Residue replacements in a minibinder against bacterial cytochrome c

The binder covered a surface of bacterial cytochrome c made up of a helical stretch bearing arginine, leucine and histidine side chains, the adjoining loops, and part of another helix. All structures and binding effects described here were computed, and none was measured.

Target sequence: MIAARSMLFAAMLLIATSSLRADPRTDYLLHCSGCHLPDGTGHSPQVPTLHDVIGRLVAEPAGRSYIVRVPGASQVPIDDKRLTELVNWILTEFNSDTLPENFRLLTEREVKRARDEVLADPARYRAENFPDY

Starting binder sequence: SIKEKLKIIYDILKIAIIAYYLSLGGDDKEELLDLFENGSKNPEKGMKFNKEKQKIVKKNPLFFSILFFIMDIFL

A model of the two together, with the target as the first chain:
Amino acid sequence: MIAARSMLFAAMLLIATSSLRADPRTDYLLHCSGCHLPDGTGHSPQVPTLHDVIGRLVAEPAGRSYIVRVPGASQVPIDDKRLTELVNWILTEFNSDTLPENFRLLTEREVKRARDEVLADPARYRAENFPDY
Amino acid sequence: SIKEKLKIIYDILKIAIIAYYLSLGGDDKEELLDLFENGSKNPEKGMKFNKEKQKIVKKNPLFFSILFFIMDIFL
């Protein structure tokens, strides 16, 4: 009885500490997967894939900001730190084959700046600025 | 692979959200299933689905915290 109560208390403490941490996989499933699906594939042409192309885009400074400037990213109701972790997770998990060799993770400062510059027409911006993608 | 793991986690999350919704006496099961199936085909539905998932998780933070913790350990 005492051992069972101790295990339950320890389990509750573990759960409480886990709920305090931002987890980018959970954030993806809650905030992104409705449109992009759990595997990041989306549904062309309405919802672009998160695979491969985005890893190539972040070789350019404009591409690094673009992926956050889209309303689906910039307007997610989480703070800048969590959004930074989420976007970097998407890049590393769905784009490992296409990230530049010298890729540096996005910084919170980059993400904060990009969130202030939300694109009204992200599809048009992408076509005009990244025509080969 | 990460894609297979995310699909399994998504299916578990789907079952948990539907079961929770039904336990509250919800009668919109068909709408919720439509959002699961068709959210990616229509950005408006996808955004609504994301909001509904967040709402349900927020109403039951302890249950979903345990669920996410377990999935993080095993998947």

Each step made one replacement in the 75-residue binder and was compared with the reference, the best design up to that point. Replacements were carried forward only where stated.

Step 1. G to T at position 46 replaced a helix 3 glycine that grazed target G34 and C35. After this replacement, the binder showed a loss in predicted affinity. The variant could not be placed reliably, but a branched side chain may have crowded the target backbone.

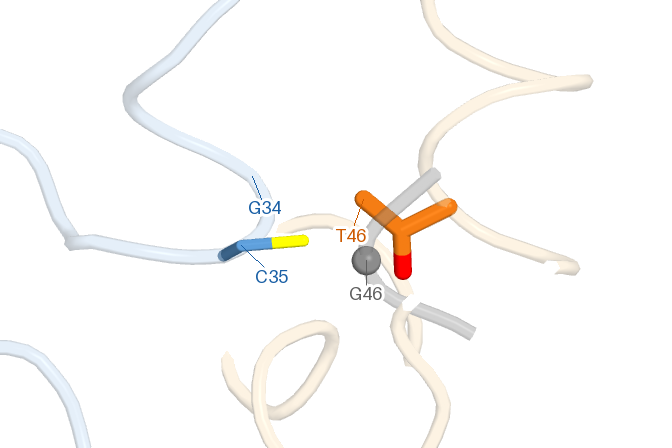
G to T at position 46 near target G34 and C35, with the old residue gray, the new one orange and target residues blue. Here and below, any dashes link polar atoms that lie close in one sampled model; the text goes by what most predictions agree on, which may be fewer bonds.

Step 2. F to M at position 69 altered a helix 4 residue with no consistent target contact. Introducing methionine left predicted binding about the same. The variant's placement was uncertain, although the result suited a peripheral position.

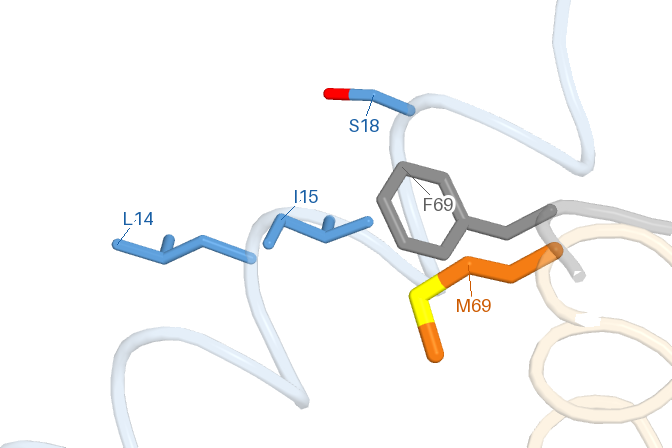
F to M at position 69, with target L14, I15 and S18.

Step 3. D to K at position 72 reversed a helix 4 charge that formed a salt bridge with target R25 but lay near target D23. For predicted binding, this was highly beneficial, and the variant became the reference. Lysine hydrogen-bonded to the backbone of target R21 and rested against D23, while binder L6 and Y10 gained contact with target L29. Relief of repulsion between the aspartates probably outweighed the lost salt bridge.

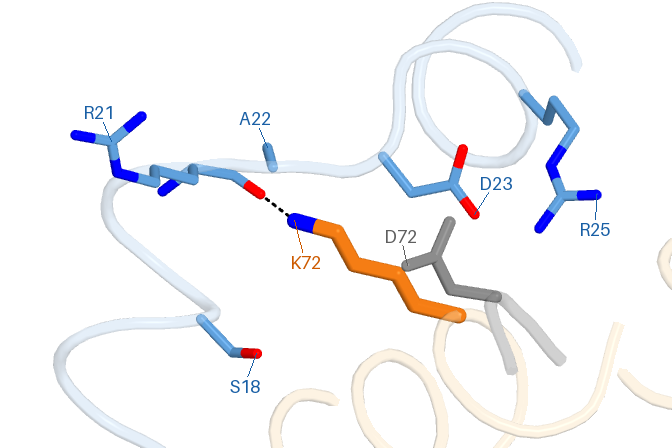
D to K at position 72, with target R21, D23 and R25.

Step 4. N to Y at position 50 replaced a helix 3 asparagine that lay against target H31 and hydrogen-bonded to the backbone of H31 and G34. Afterward, predicted affinity fell far below that of the reference. No dependable bound arrangement emerged; the bulky ring presumably could not reproduce the small amide's bonds.

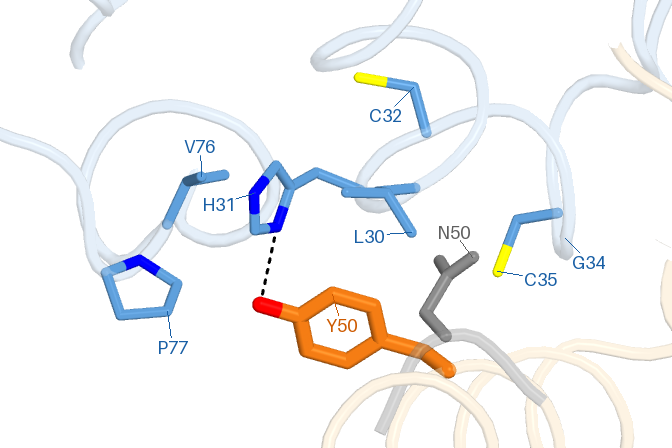
N to Y at position 50, with target H31, G34 and P77.

Step 5. K to Y at position 53 replaced a helix 3 lysine that touched target L30 and hydrogen-bonded to target S33 and the L29 backbone. Introducing tyrosine sharply lowered predicted binding. Its contacts could not be assigned, but a rigid ring was probably a poor substitute for a flexible chain ending in an amine.

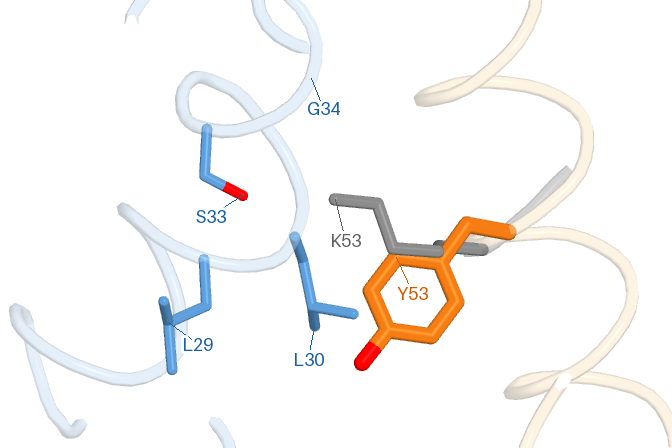
K to Y at position 53, with target L29, L30 and S33.

Step 6. N to I at position 50 exchanged the amide bonded to target H31 and G34 for a similarly sized hydrocarbon. For modelled binding, this was very harmful. The complex was poorly defined, but isoleucine's side chain cannot form hydrogen bonds, suggesting that suitable size alone was insufficient.

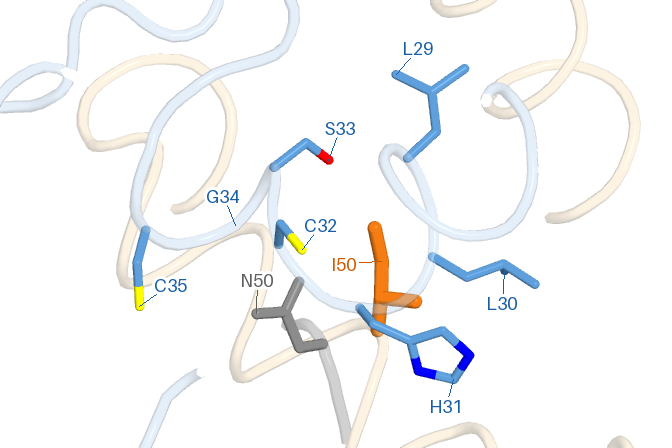
N to I at position 50, overlaid on the earlier design's pose, with target H31 and G34.

Step 7. F to V at position 68 shrank a helix 4 residue lying against target T26 and L30. After the replacement, the binder showed a large loss in predicted affinity. Valine touched target S19 and T26, binder F64 picked up target T26 and L30, and binder L6 and I9 lost target R25. Valine was probably too short to cover the ring's patch.

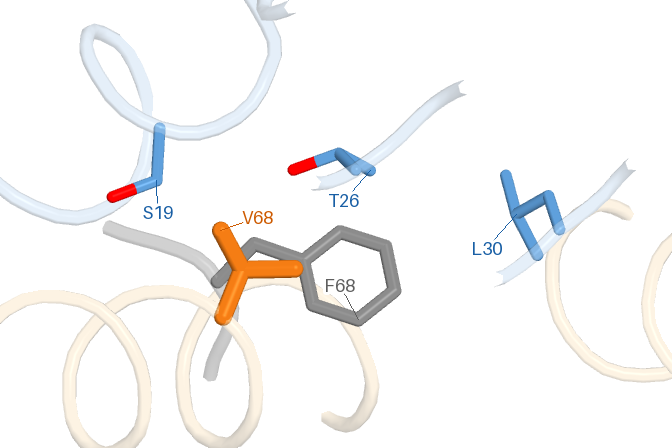
F to V at position 68, with target S19, T26 and L30.

Step 8. L to W at position 75 enlarged the binder's terminal residue, whose backbone hydrogen-bonded to target R25. Introducing tryptophan greatly lowered predicted binding. No trustworthy placement was obtained, and a backbone bond alone did not explain this sensitivity to the side chain.

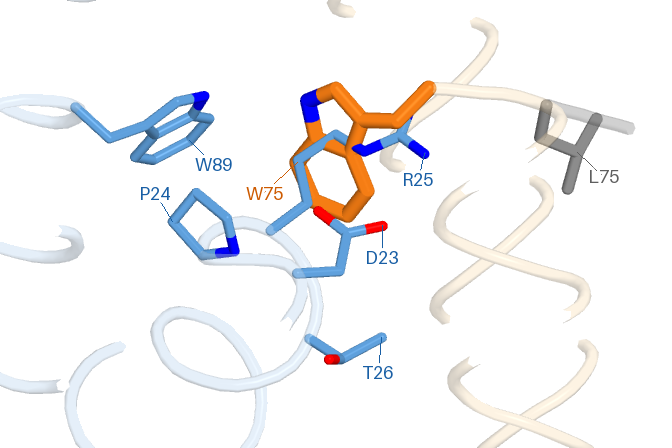
L to W at position 75, overlaid on the earlier design's pose, with target P24, R25 and W89.

Step 9. I to M at position 9 altered a helix 1 residue that contacted target R25 and L29. For predicted binding, the replacement was beneficial, and it was carried forward. Methionine kept both partners, while binder L6 gained target F94 and binder F68 lost target L30. An unbranched, flexible chain may have let helix 1 settle more closely.

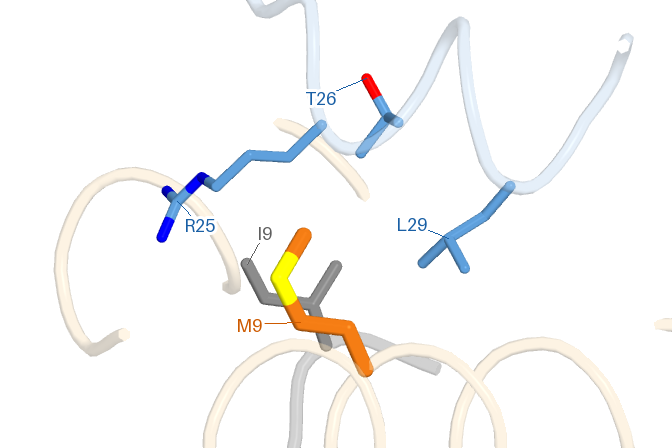
I to M at position 9, with target R25, T26 and L29.

Step 10. S to Y at position 65 enlarged a helix 4 residue in marginal contact with target L20. Afterward, predicted affinity was about level with the reference. Tyrosine reached target T17 and L20, and binder F68 also met L20, but extra contact at this edge apparently added little.

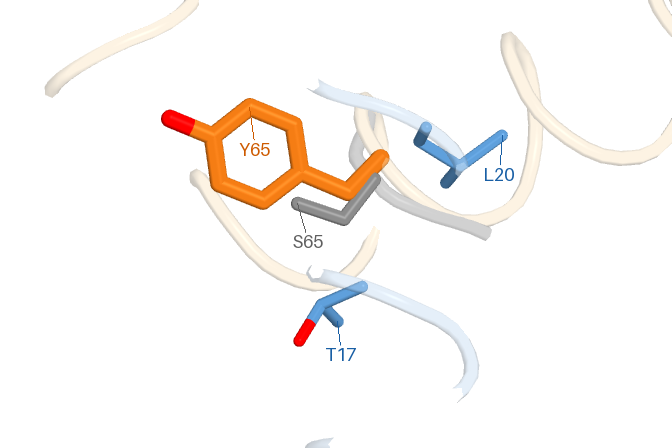
S to Y at position 65, with target T17 and L20.

Step 11. G to Y at position 46 put a ring where glycine had skimmed target G34 and C35. Introducing it lowered predicted binding. Tyrosine lay against both residues, but binder S40 and N50 lost their hydrogen bonds to target G34, as did binder K53 to target L29. As with threonine, added bulk probably held the binder off the target backbone.

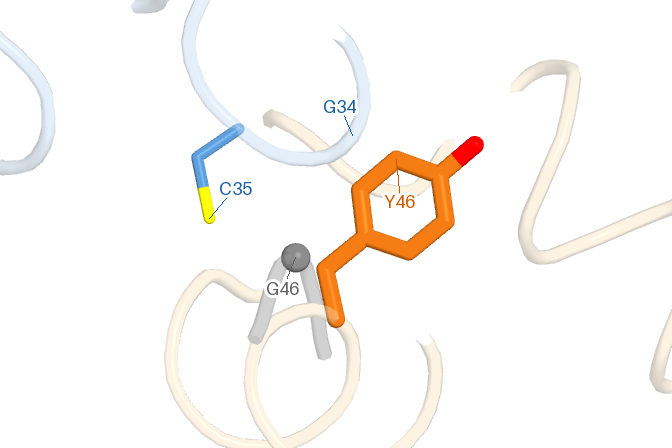
G to Y at position 46, with target G34 and C35.

Step 12. M to R at position 9 placed a positive charge where methionine touched target R25 and L29. For computed binding, this was harmful. Arginine still touched R25 but lost L29, and the bond from binder L75 to target R25 disappeared. Repulsion between the arginines and poorer nonpolar contact were likely causes.

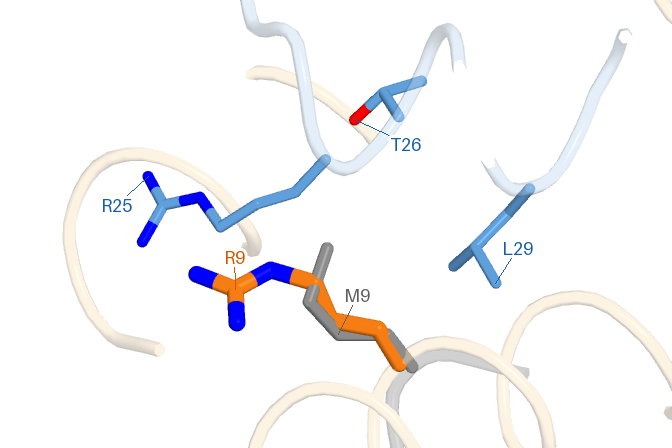
M to R at position 9, with target R25, T26 and L29.

Step 13. K to D at position 72 restored the starting residue where lysine rested against target D23. After this reversal, the binder showed a loss in predicted affinity. The salt bridge with target R25 returned, but so did the like charge beside D23, which again appeared to matter more.

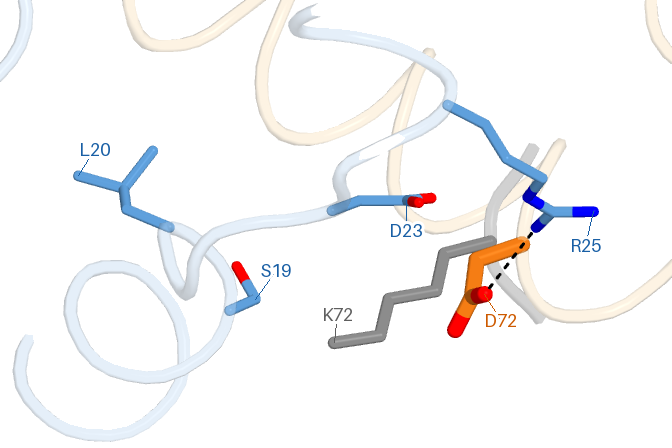
K to D at position 72, with target D23 and R25.

Step 14. N to K at position 50 put a long, charged chain in place of the amide bonded to target H31 and G34. Introducing lysine lowered predicted binding severely. It still touched H31 but made neither backbone hydrogen bond, suggesting that a donor here also needed asparagine's length and geometry.

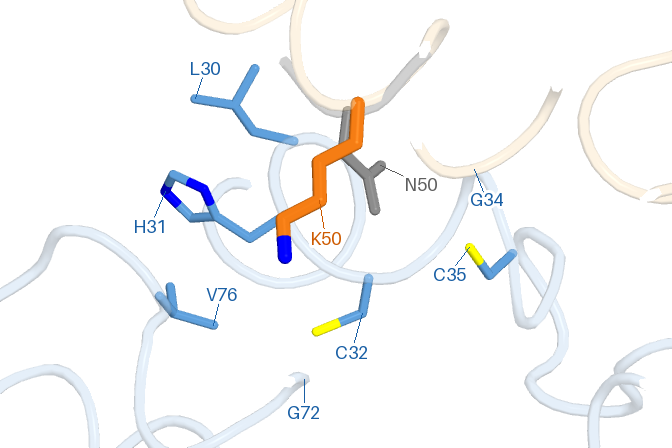
N to K at position 50, with target H31, G34 and V76.

Step 15. F to L at position 49 trimmed a helix 3 residue lying over target G34. For predicted binding, this was strongly beneficial, and the variant became the reference. Leucine kept that contact, while binder S40 lost its backbone bond to target G34 and met target G42. A smaller nonpolar group may have fitted better, although the contacts did not explain the size of the gain.

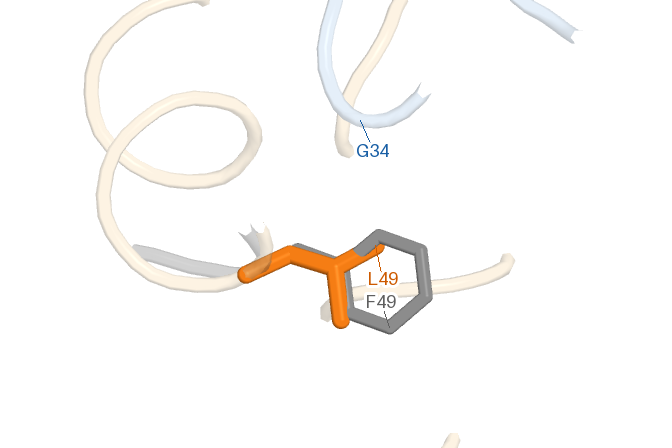
F to L at position 49, with target G34.

Step 16. F to W at position 69 enlarged a ring that by then touched target S19. Afterward, predicted affinity roughly matched the reference. Tryptophan added a hydrogen bond to S19, and binder K72 bonded to the backbone of target S18. Such peripheral bonds may have merely replaced bonds to water.

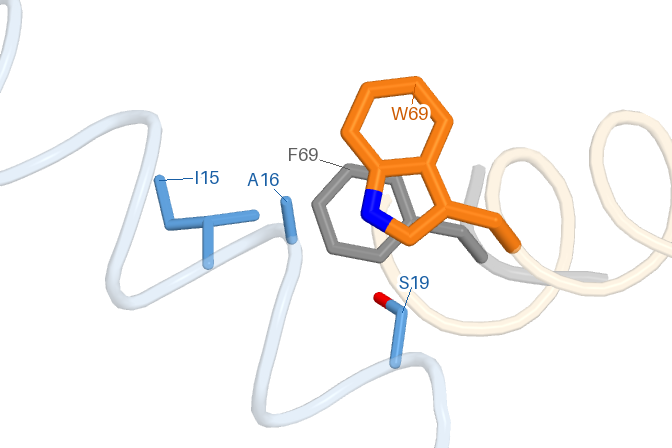
F to W at position 69, with target I15, A16 and S19.

Step 17. K to H at position 53 shortened the residue spanning target L29, L30 and S33. Introducing histidine lowered predicted binding. It touched L30 and bonded to the backbone of L29 and L30, but lost S33. Together with the tyrosine result, this suggested that lysine's reach or charge mattered.

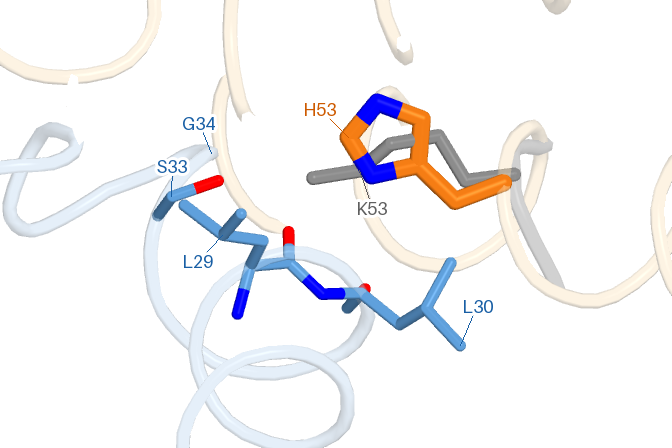
K to H at position 53, with target L29, L30 and S33.

Step 18. Y to H at position 10 reduced a helix 1 ring that contacted target L29 and P38. For predicted binding, this was largely inconsequential. Histidine kept only P38, and binder K5 came near the like-charged target R25. Neighboring binder residues may have covered target L29 adequately.

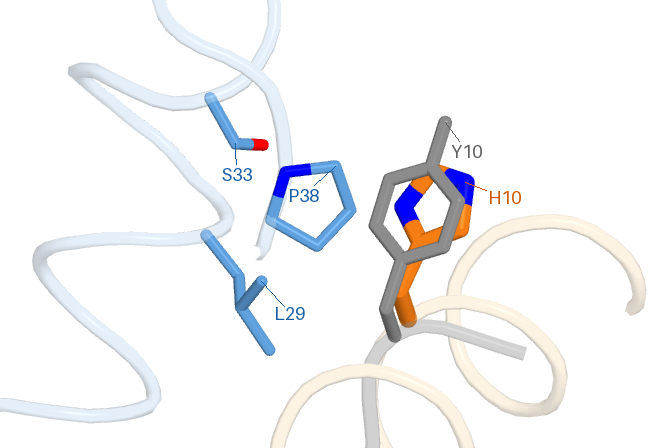
Y to H at position 10, with target L29, S33 and P38.

Step 19. I to E at position 2 replaced a helix 1 residue that lay against target R25, W89 and E93. After the replacement, predicted affinity stayed near that of the reference. Glutamate formed a salt bridge with R25, while binder Y10 gained target S33 and binder L6 lost target F94. The charge pair plausibly offset the lost nonpolar contact.

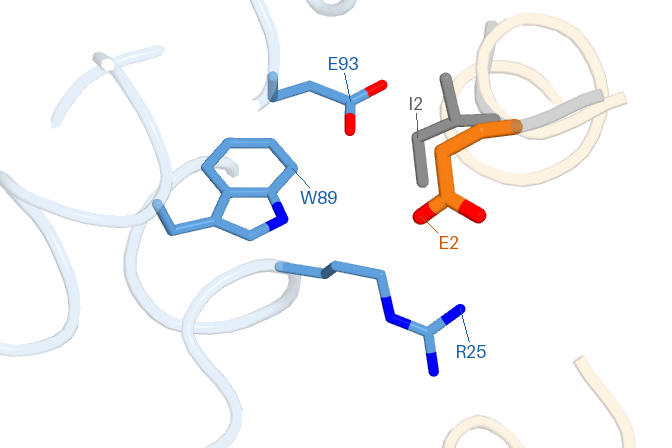
I to E at position 2, with target R25, W89 and E93.

The best design overall came from step 15 and combined D to K at position 72, I to M at position 9 and F to L at position 49. It was predicted to bind far better than the start, with a confidently modelled interface.

Final binder sequence: SIKEKLKIMYDILKIAIIAYYLSLGGDDKEELLDLFENGSKNPEKGMKLNKEKQKIVKKNPLFFSILFFIMKIFL

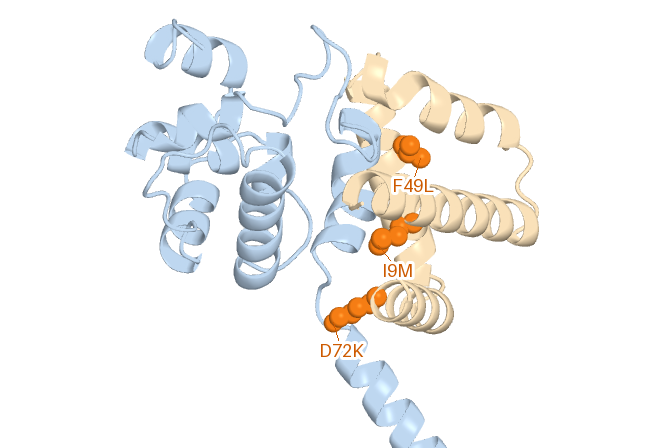
The whole final complex, with the target pale blue, the binder pale orange and side chains that differ from the start as orange spheres.

The predictions favored a polar core on binder helix 3, with N50 bonded to the backbone of target H31 and G34, and K53 reaching target S33 and the L29 backbone. Beside target G34, they preferred glycine at binder position 46 and leucine over phenylalanine at 49. Flanking this core, they favored methionine at 9 against target R25 and L29, the large ring of phenylalanine at 68 against target T26, and lysine over aspartate at 72, although that lysine made no steady contact in the final complex. Binder positions 2, 10, 65 and 69 tolerated the replacements tried. The features to avoid were lost hydrogen bonds at 50 or 53, added bulk at 46 or 75, a small side chain at 68, an acid beside target D23, and a positive charge at 9 facing target R25.